# Editing a minibinder against an Oscillatoriales Hpt domain protein

The target is an Hpt domain-containing protein from Oscillatoriales.

Target sequence: MKTAVAERHSQPDGCVAGSSFQLPLGKELFDPERLADICDGDVQFENEVVQMFLEDAISHFEAALLAVKAGDFQRLGREAHYLKGASANMGAHALEAIALDLEIQSGQNSGYCEQTLISVLVNIIDKLNRSLAEIL

Starting binder: SEEEELEEYARLVRRLKRVAGLILETLKKYGDPESAGFLVKIYEHLVRKISEVERRIERLRRRR

Folding the sequences together gives this model.
């Protein structure tokens, strides 16, 4: 009755859920100093680059969602690795942390919860689409 | 006026080249292409934009 039940409650994927609920929206997702460094302080280019990133990230998170639904954790790992690098490039630190957790989860054979991963990815995609709409 | 349009395009090209140069310098710091993949997309976008605007500048100058 004890023992294994307590260990199963230790959430193999719990690191991702909380992070997705706290994802900043719009341009607040990005470190403003990093954006300025990339774009030489050109605000018009900053907005253009942010739009490009959001479109690209949405596409890759959608691919990650499909990978989870198909049980294709090698593909999930590749998508997460790309998203981690792209997020780091843009100073999107909350998204970088989420991508790192997804990458770690993709390398584990057991203890993950598919429904939790799907819910997190749907939430991230929704928030990124809302950020894109706000910028457009 | 055509003169104002040429000046605007020239300023745009200079700005685009400056940003592309900064991105290229950042890319040279990365050893892992996958970690820099999004920056490559930005760089390629800027290169295409620069070429397009430069062609418009040449067309306007030849009409003079």

All structures and binding effects described here are computed rather than measured.

## Round 1: position 41

The edit is K to R at position 41, in the binder's second helix. K41 forms a salt bridge with target D56 and a hydrogen bond with target Y82. The call for this edit is that predicted binding is down. The variant has no reliable pose. Since the charge is preserved, arginine's bulkier tip may be the difficulty.

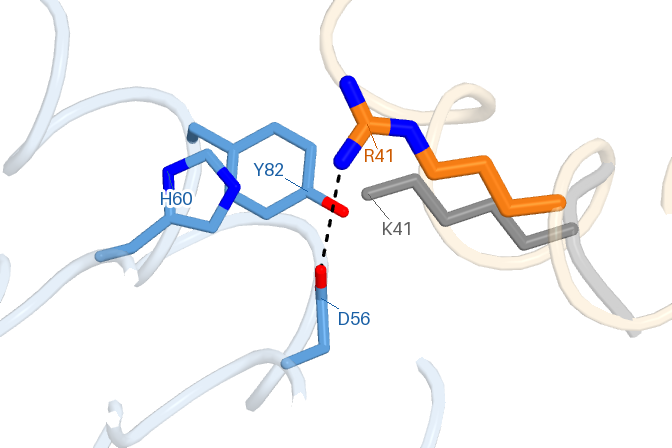
K to R at position 41 near target D56, H60 and Y82, with the old side chain gray, the new one orange and target residues blue. Each close-up shows one of several predicted models, with close polar atoms joined by dashes; the discussion ignores those that don't recur across predictions.

## Round 2: position 34

The edit is E to G at position 34, early in the second helix, where E34 only grazes target H81 and Y82. The variant is predicted to bind about as well as the best design so far and is not kept. G34 just brushes Y82, and the glutamate seems to add little.

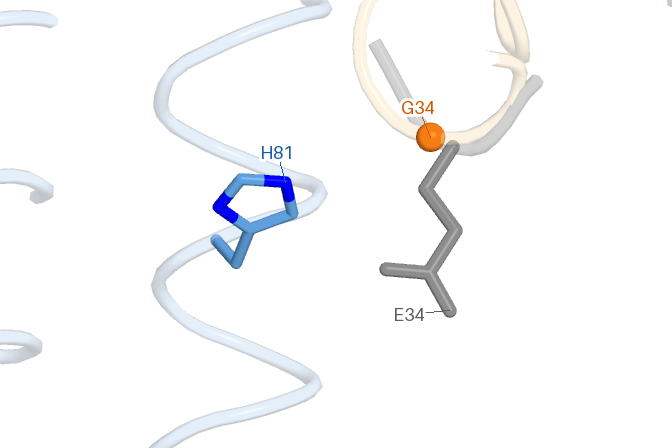
E to G at position 34, beside target H81.

## Round 3: positions 35 and 38

The edits, both in the second helix, are S to A at position 35 and F to T at position 38. S35 makes a backbone hydrogen bond to target N89, and F38 nestles among target M52, F53, D56, A86 and M90. With both engineered in, the target is expected to find a far looser partner. No dependable pose emerges. Small, polar threonine probably cannot fill the ring's largely hydrophobic pocket, though the edits are not separated.

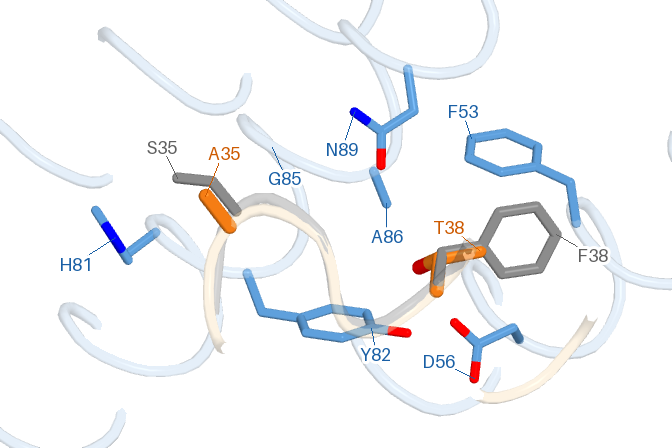
S to A at position 35 and F to T at position 38, overlaid on the earlier pose near target F53, A86 and N89.

## Round 4: positions 22 and 46

The edits are L to M at position 22 and L to K at position 46. L22, in the first helix, rests against target D40, and L46, in the second, against target F45. Carrying both, the binder is predicted to be weaker than the best design so far. Its placement is uncertain. A charge beside the F45 ring could be costly, but the methionine may also contribute.

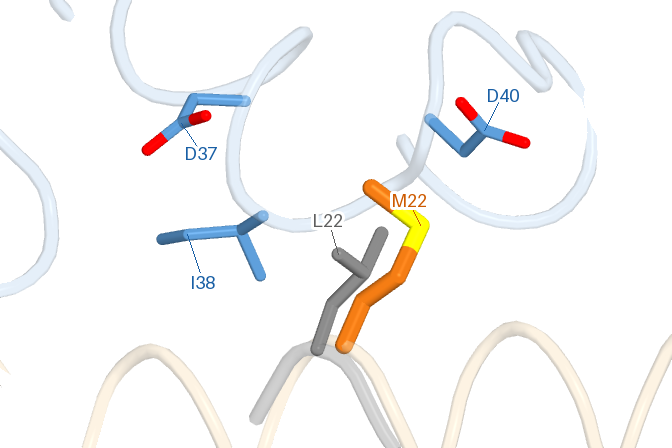
L to M at position 22, near target D37, I38 and D40.

## Round 5: position 45

The edit is H to Y at position 45, in the second helix. H45 hydrogen-bonds to target E48 and leans on target M52. For predicted binding, the edit is roughly neutral, and it is not kept. Y45 preserves both contacts and reaches target F45, so either polar ring appears to serve.

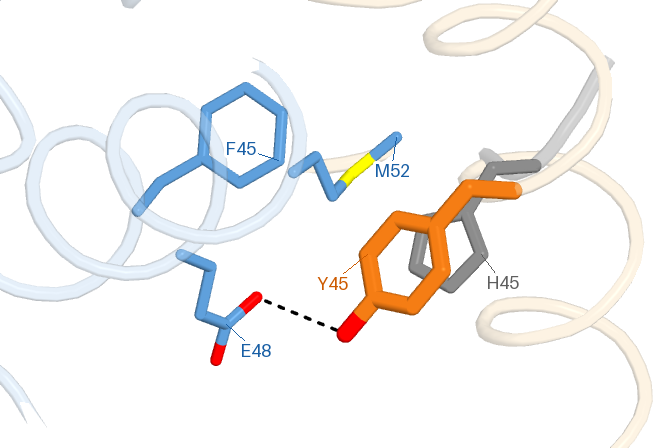
H to Y at position 45, with target F45, E48 and M52.

## Round 6: positions 26 and 35

The edits are T to E at position 26 and S to E at position 35. T26, in the first helix, lightly touches target R34, while S35 has its backbone bond to target N89. Introducing both gives an improvement in predicted binding, and this becomes the best design so far. E26 forms a salt bridge with R34, and E35 lies against target H81. Charge pairing plausibly helps, although either edit could be responsible.

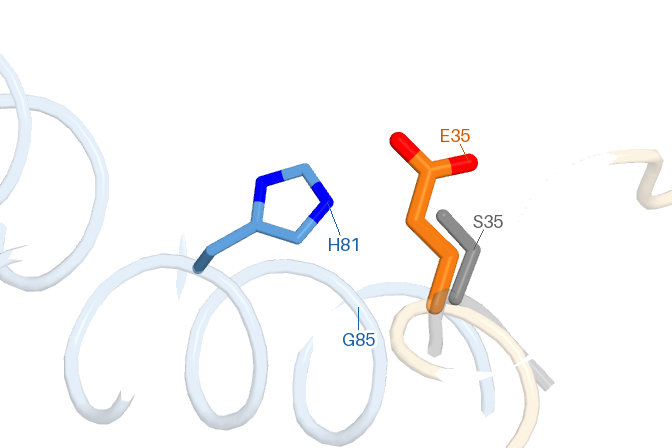
S to E at position 35, near target H81 and G85.

## Round 7: positions 26 and 38

The edits are E to M at position 26 and F to V at position 38. E26 pairs with target R34, and F38 fills the pocket around target F53. The call here is that predicted binding is sharply down. The variant cannot be placed reliably. Methionine cannot form the salt bridge, and valine, though hydrophobic, is probably too short for the pocket.

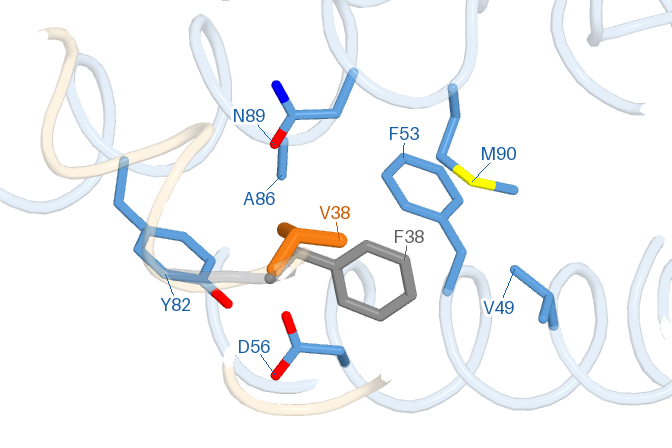
F to V at position 38, overlaid on the earlier pose among target V49, F53, A86 and M90.

## Round 8: positions 35 and 37

The edits, in the second helix, are E to F at position 35 and G to A at position 37. E35 lies against target H81, and G37 skims target Y82. The variant is predicted to bind far worse than the best design so far.

F35 turns to target R34, N89 and M90, while A37 makes no lasting contact. Binder E34 and I42 gain contacts with target Y82 and M52, respectively. However, binder V19 leaves target C39, and the hydrogen bonds from binder Y30 to N89 and binder D32 to H81 disappear. The added bulk may dislodge the loop between the binder's helices.

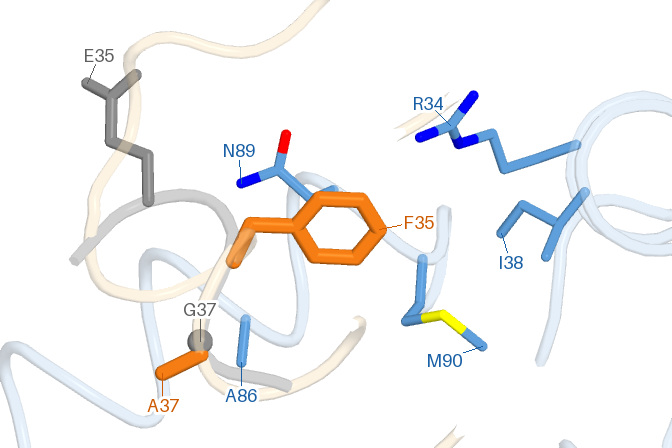
E to F at position 35 and G to A at position 37, with the old binder overlaid on the new pose near target R34, N89 and M90.

## Round 9: positions 39 and 49

The edits, in the second helix, are L to A at position 39 and K to N at position 49. L39 sits against target N89, and K49 forms a salt bridge with target E48. If both are introduced, the target is expected to find a looser partner. The binder adopts another pose, with A39 making no consistent contact and N49 forming a backbone hydrogen bond to target N129. Losing packing and a charge pair together may unseat the helix.

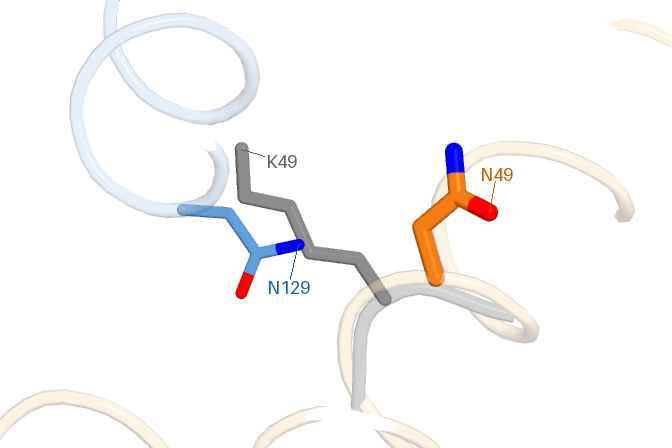
K to N at position 49 near target N129, with the old binder overlaid on the new pose.

## Round 10: positions 22 and 49

The edits are L to Y at position 22 and K to R at position 49. L22 contacts target D40, and K49 pairs with target E48. Carrying these, the binder is predicted to be little different from the best design so far, and they are not kept. Y22 hydrogen-bonds to target R34 and meets target D37 and I38, while R49 preserves the salt bridge. Binder V19 loses target C39, so gains and losses may cancel.

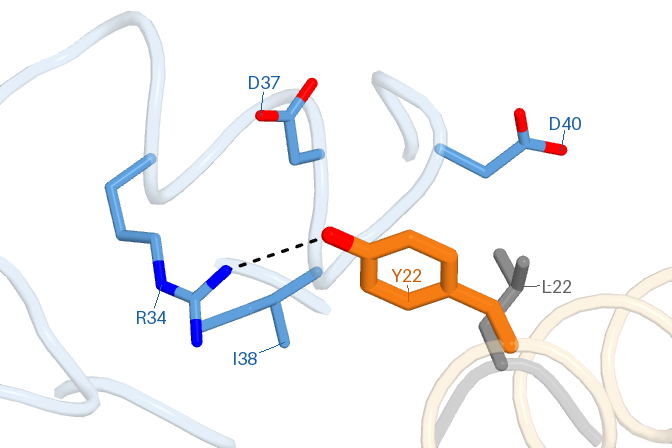
L to Y at position 22, among target R34, D37, I38 and D40.

## Round 11: position 26

The edit is E to M at position 26, this time alone. E26 holds the salt bridge to target R34. For predicted binding, the edit is detrimental. M26 settles against target D37 and I38, and binder D32 loses its hydrogen bond to target H81. Nonpolar contact apparently does not replace the charge pair. The larger drop in round 7 suggests that the valine there carries its own cost.

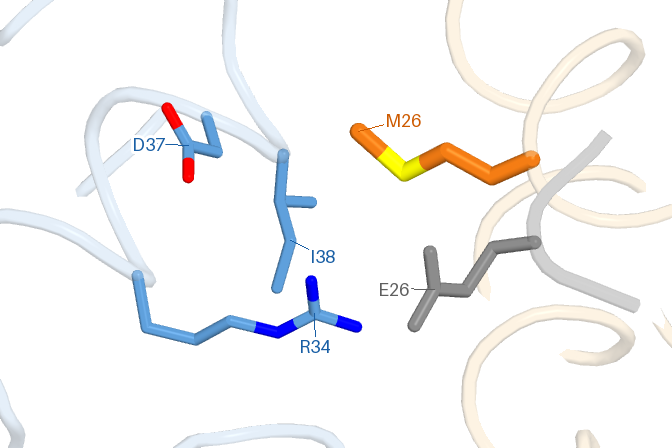
E to M at position 26, near target R34, D37 and I38.

## Round 12: position 38

The edit is F to Y at position 38, whose ring contacts target M52, F53, D56, A86 and M90. Introducing it gives a steep decline in predicted binding. No trustworthy pose is found. The only addition is a hydroxyl, which suggests that the pocket lacks either room or a hydrogen-bond partner for it.

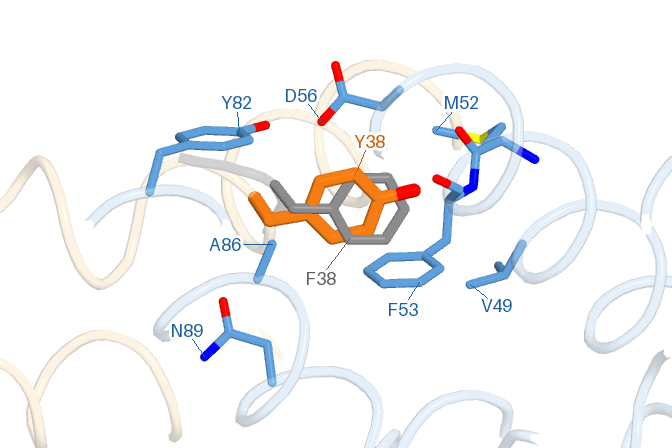
F to Y at position 38, among target V49, M52, F53 and A86.

## Round 13: position 19

The edit is V to I at position 19, in the first helix, where V19 touches target C39 and F45. The call is that predicted binding is up, making this the best design so far. I19 keeps those contacts and also reaches target D40. Its extra carbon probably fills spare space while preserving the branched, hydrophobic shape.

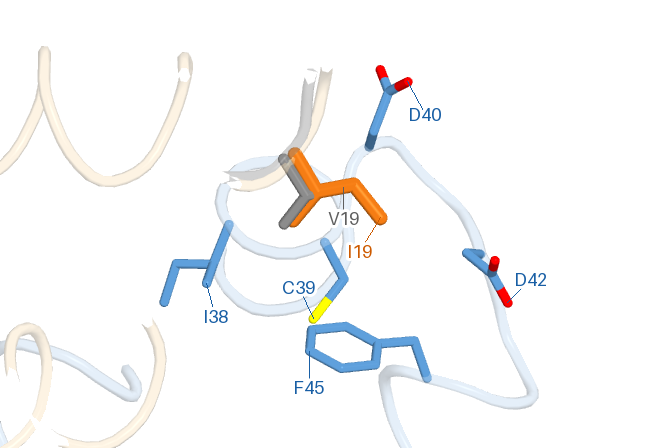
V to I at position 19, near target C39, D40 and F45.

## Round 14: positions 15 and 18

The edits, in the first helix, are R to L at position 15 and R to E at position 18. R15 forms a salt bridge with target D42, and R18 with target D40. The variant is predicted to bind far worse than the best design so far. Its pose is unresolved. Both charge pairs become impossible, and E18 would probably be repelled by this acidic target loop.

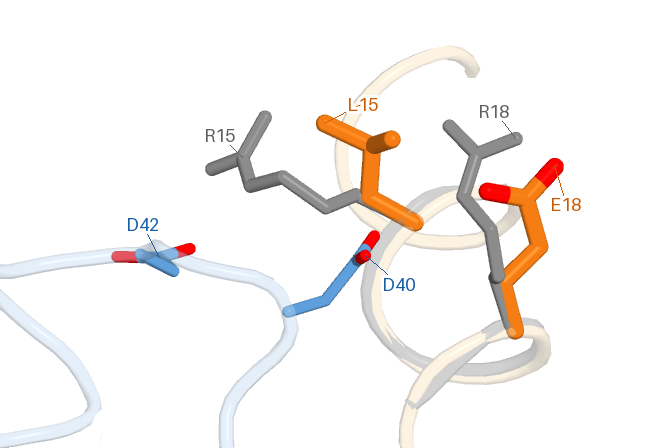
R to L at position 15 and R to E at position 18, overlaid on the earlier pose beside target D40 and D42.

## Round 15: positions 30 and 34

The edits are Y to I at position 30 and E to G at position 34. Y30, in the binder's loop, hydrogen-bonds to target N89, and E34 grazes target H81 and Y82. With both engineered in, the target is expected to find a tighter partner, and this becomes the best design so far.

The new residues make only glancing contacts, and binder K41 loses its bond to Y82. However, binder D32 now presses against H81, and binder E35 gains a salt bridge with target K84 and contact with target G85. The loop region may therefore seat better. The glycine was neutral in round 2, but on a different background, so neither edit can take sole credit.

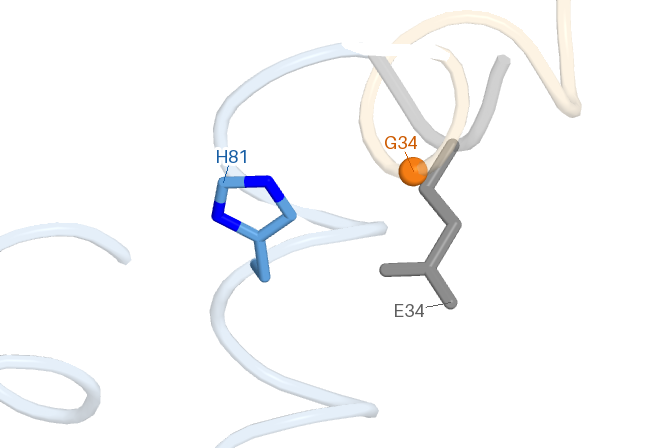
E to G at position 34, next to target H81.

## Round 16: positions 15 and 37

The edits are R to G at position 15 and G to D at position 37. R15 lies against target D42 and pairs with its charge, while G37 skims target Y82. Carrying both, the binder is predicted to be weaker than the best design so far.

G15 has no stable contact. D37 meets Y82 and binder K41 regains its bond there, but binder D32 and E35 no longer rest on target H81, and the bridge to target K84 breaks. Both the missing arginine and crowding at position 37 could contribute.

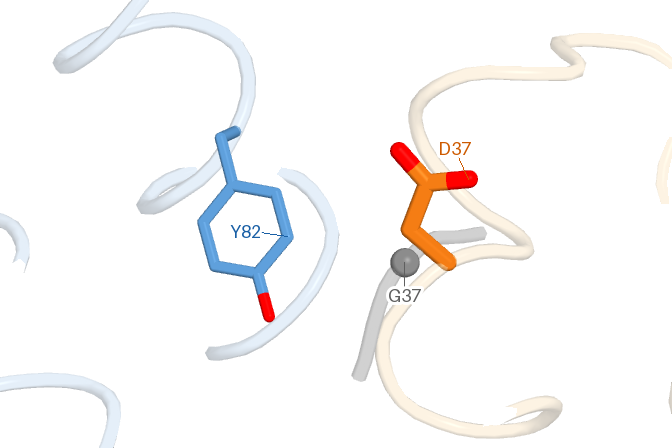
G to D at position 37, beside target Y82.

## The final design

The best design overall comes from round 15 and carries I19, E26, I30, G34 and E35. It is predicted to bind far better than the start, with a confidently modelled interface.

Final binder: SEEEELEEYARLVRRLKRIAGLILEELKKIGDPGEAGFLVKIYEHLVRKISEVERRIERLRRRR

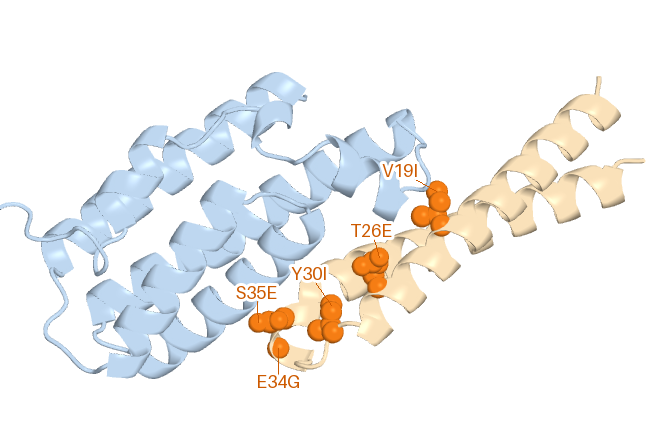
The final complex, with the target pale blue, the binder pale orange and side chains that differ from the start as orange spheres.

## What the target wants

The predictions favor phenylalanine at binder position 38, in the pocket lined by target V49, M52, F53, A86 and M90. Tyrosine fares far worse there, as do the paired edits containing threonine or valine. Binder I19, I42 and L46 cover target F45, with isoleucine preferred over valine at 19, and binder L39 rests on target N89.

Around this core, the predictions favor complementary charges: binder R15 and R18 for target D42 and D40, binder K41 for target D56, and binder K49 for target E48. Glutamates at binder positions 26 and 35 answer target R34 and K84. Binder positions 22, 34 and 45 appear more tolerant.

Changes to avoid include arginine at binder position 41 and methionine at 26. On the weaker evidence of paired edits, the predictions also disfavor removing the arginines at 15 and 18, placing a charge at 46, trimming 39 and 49, or enlarging G37.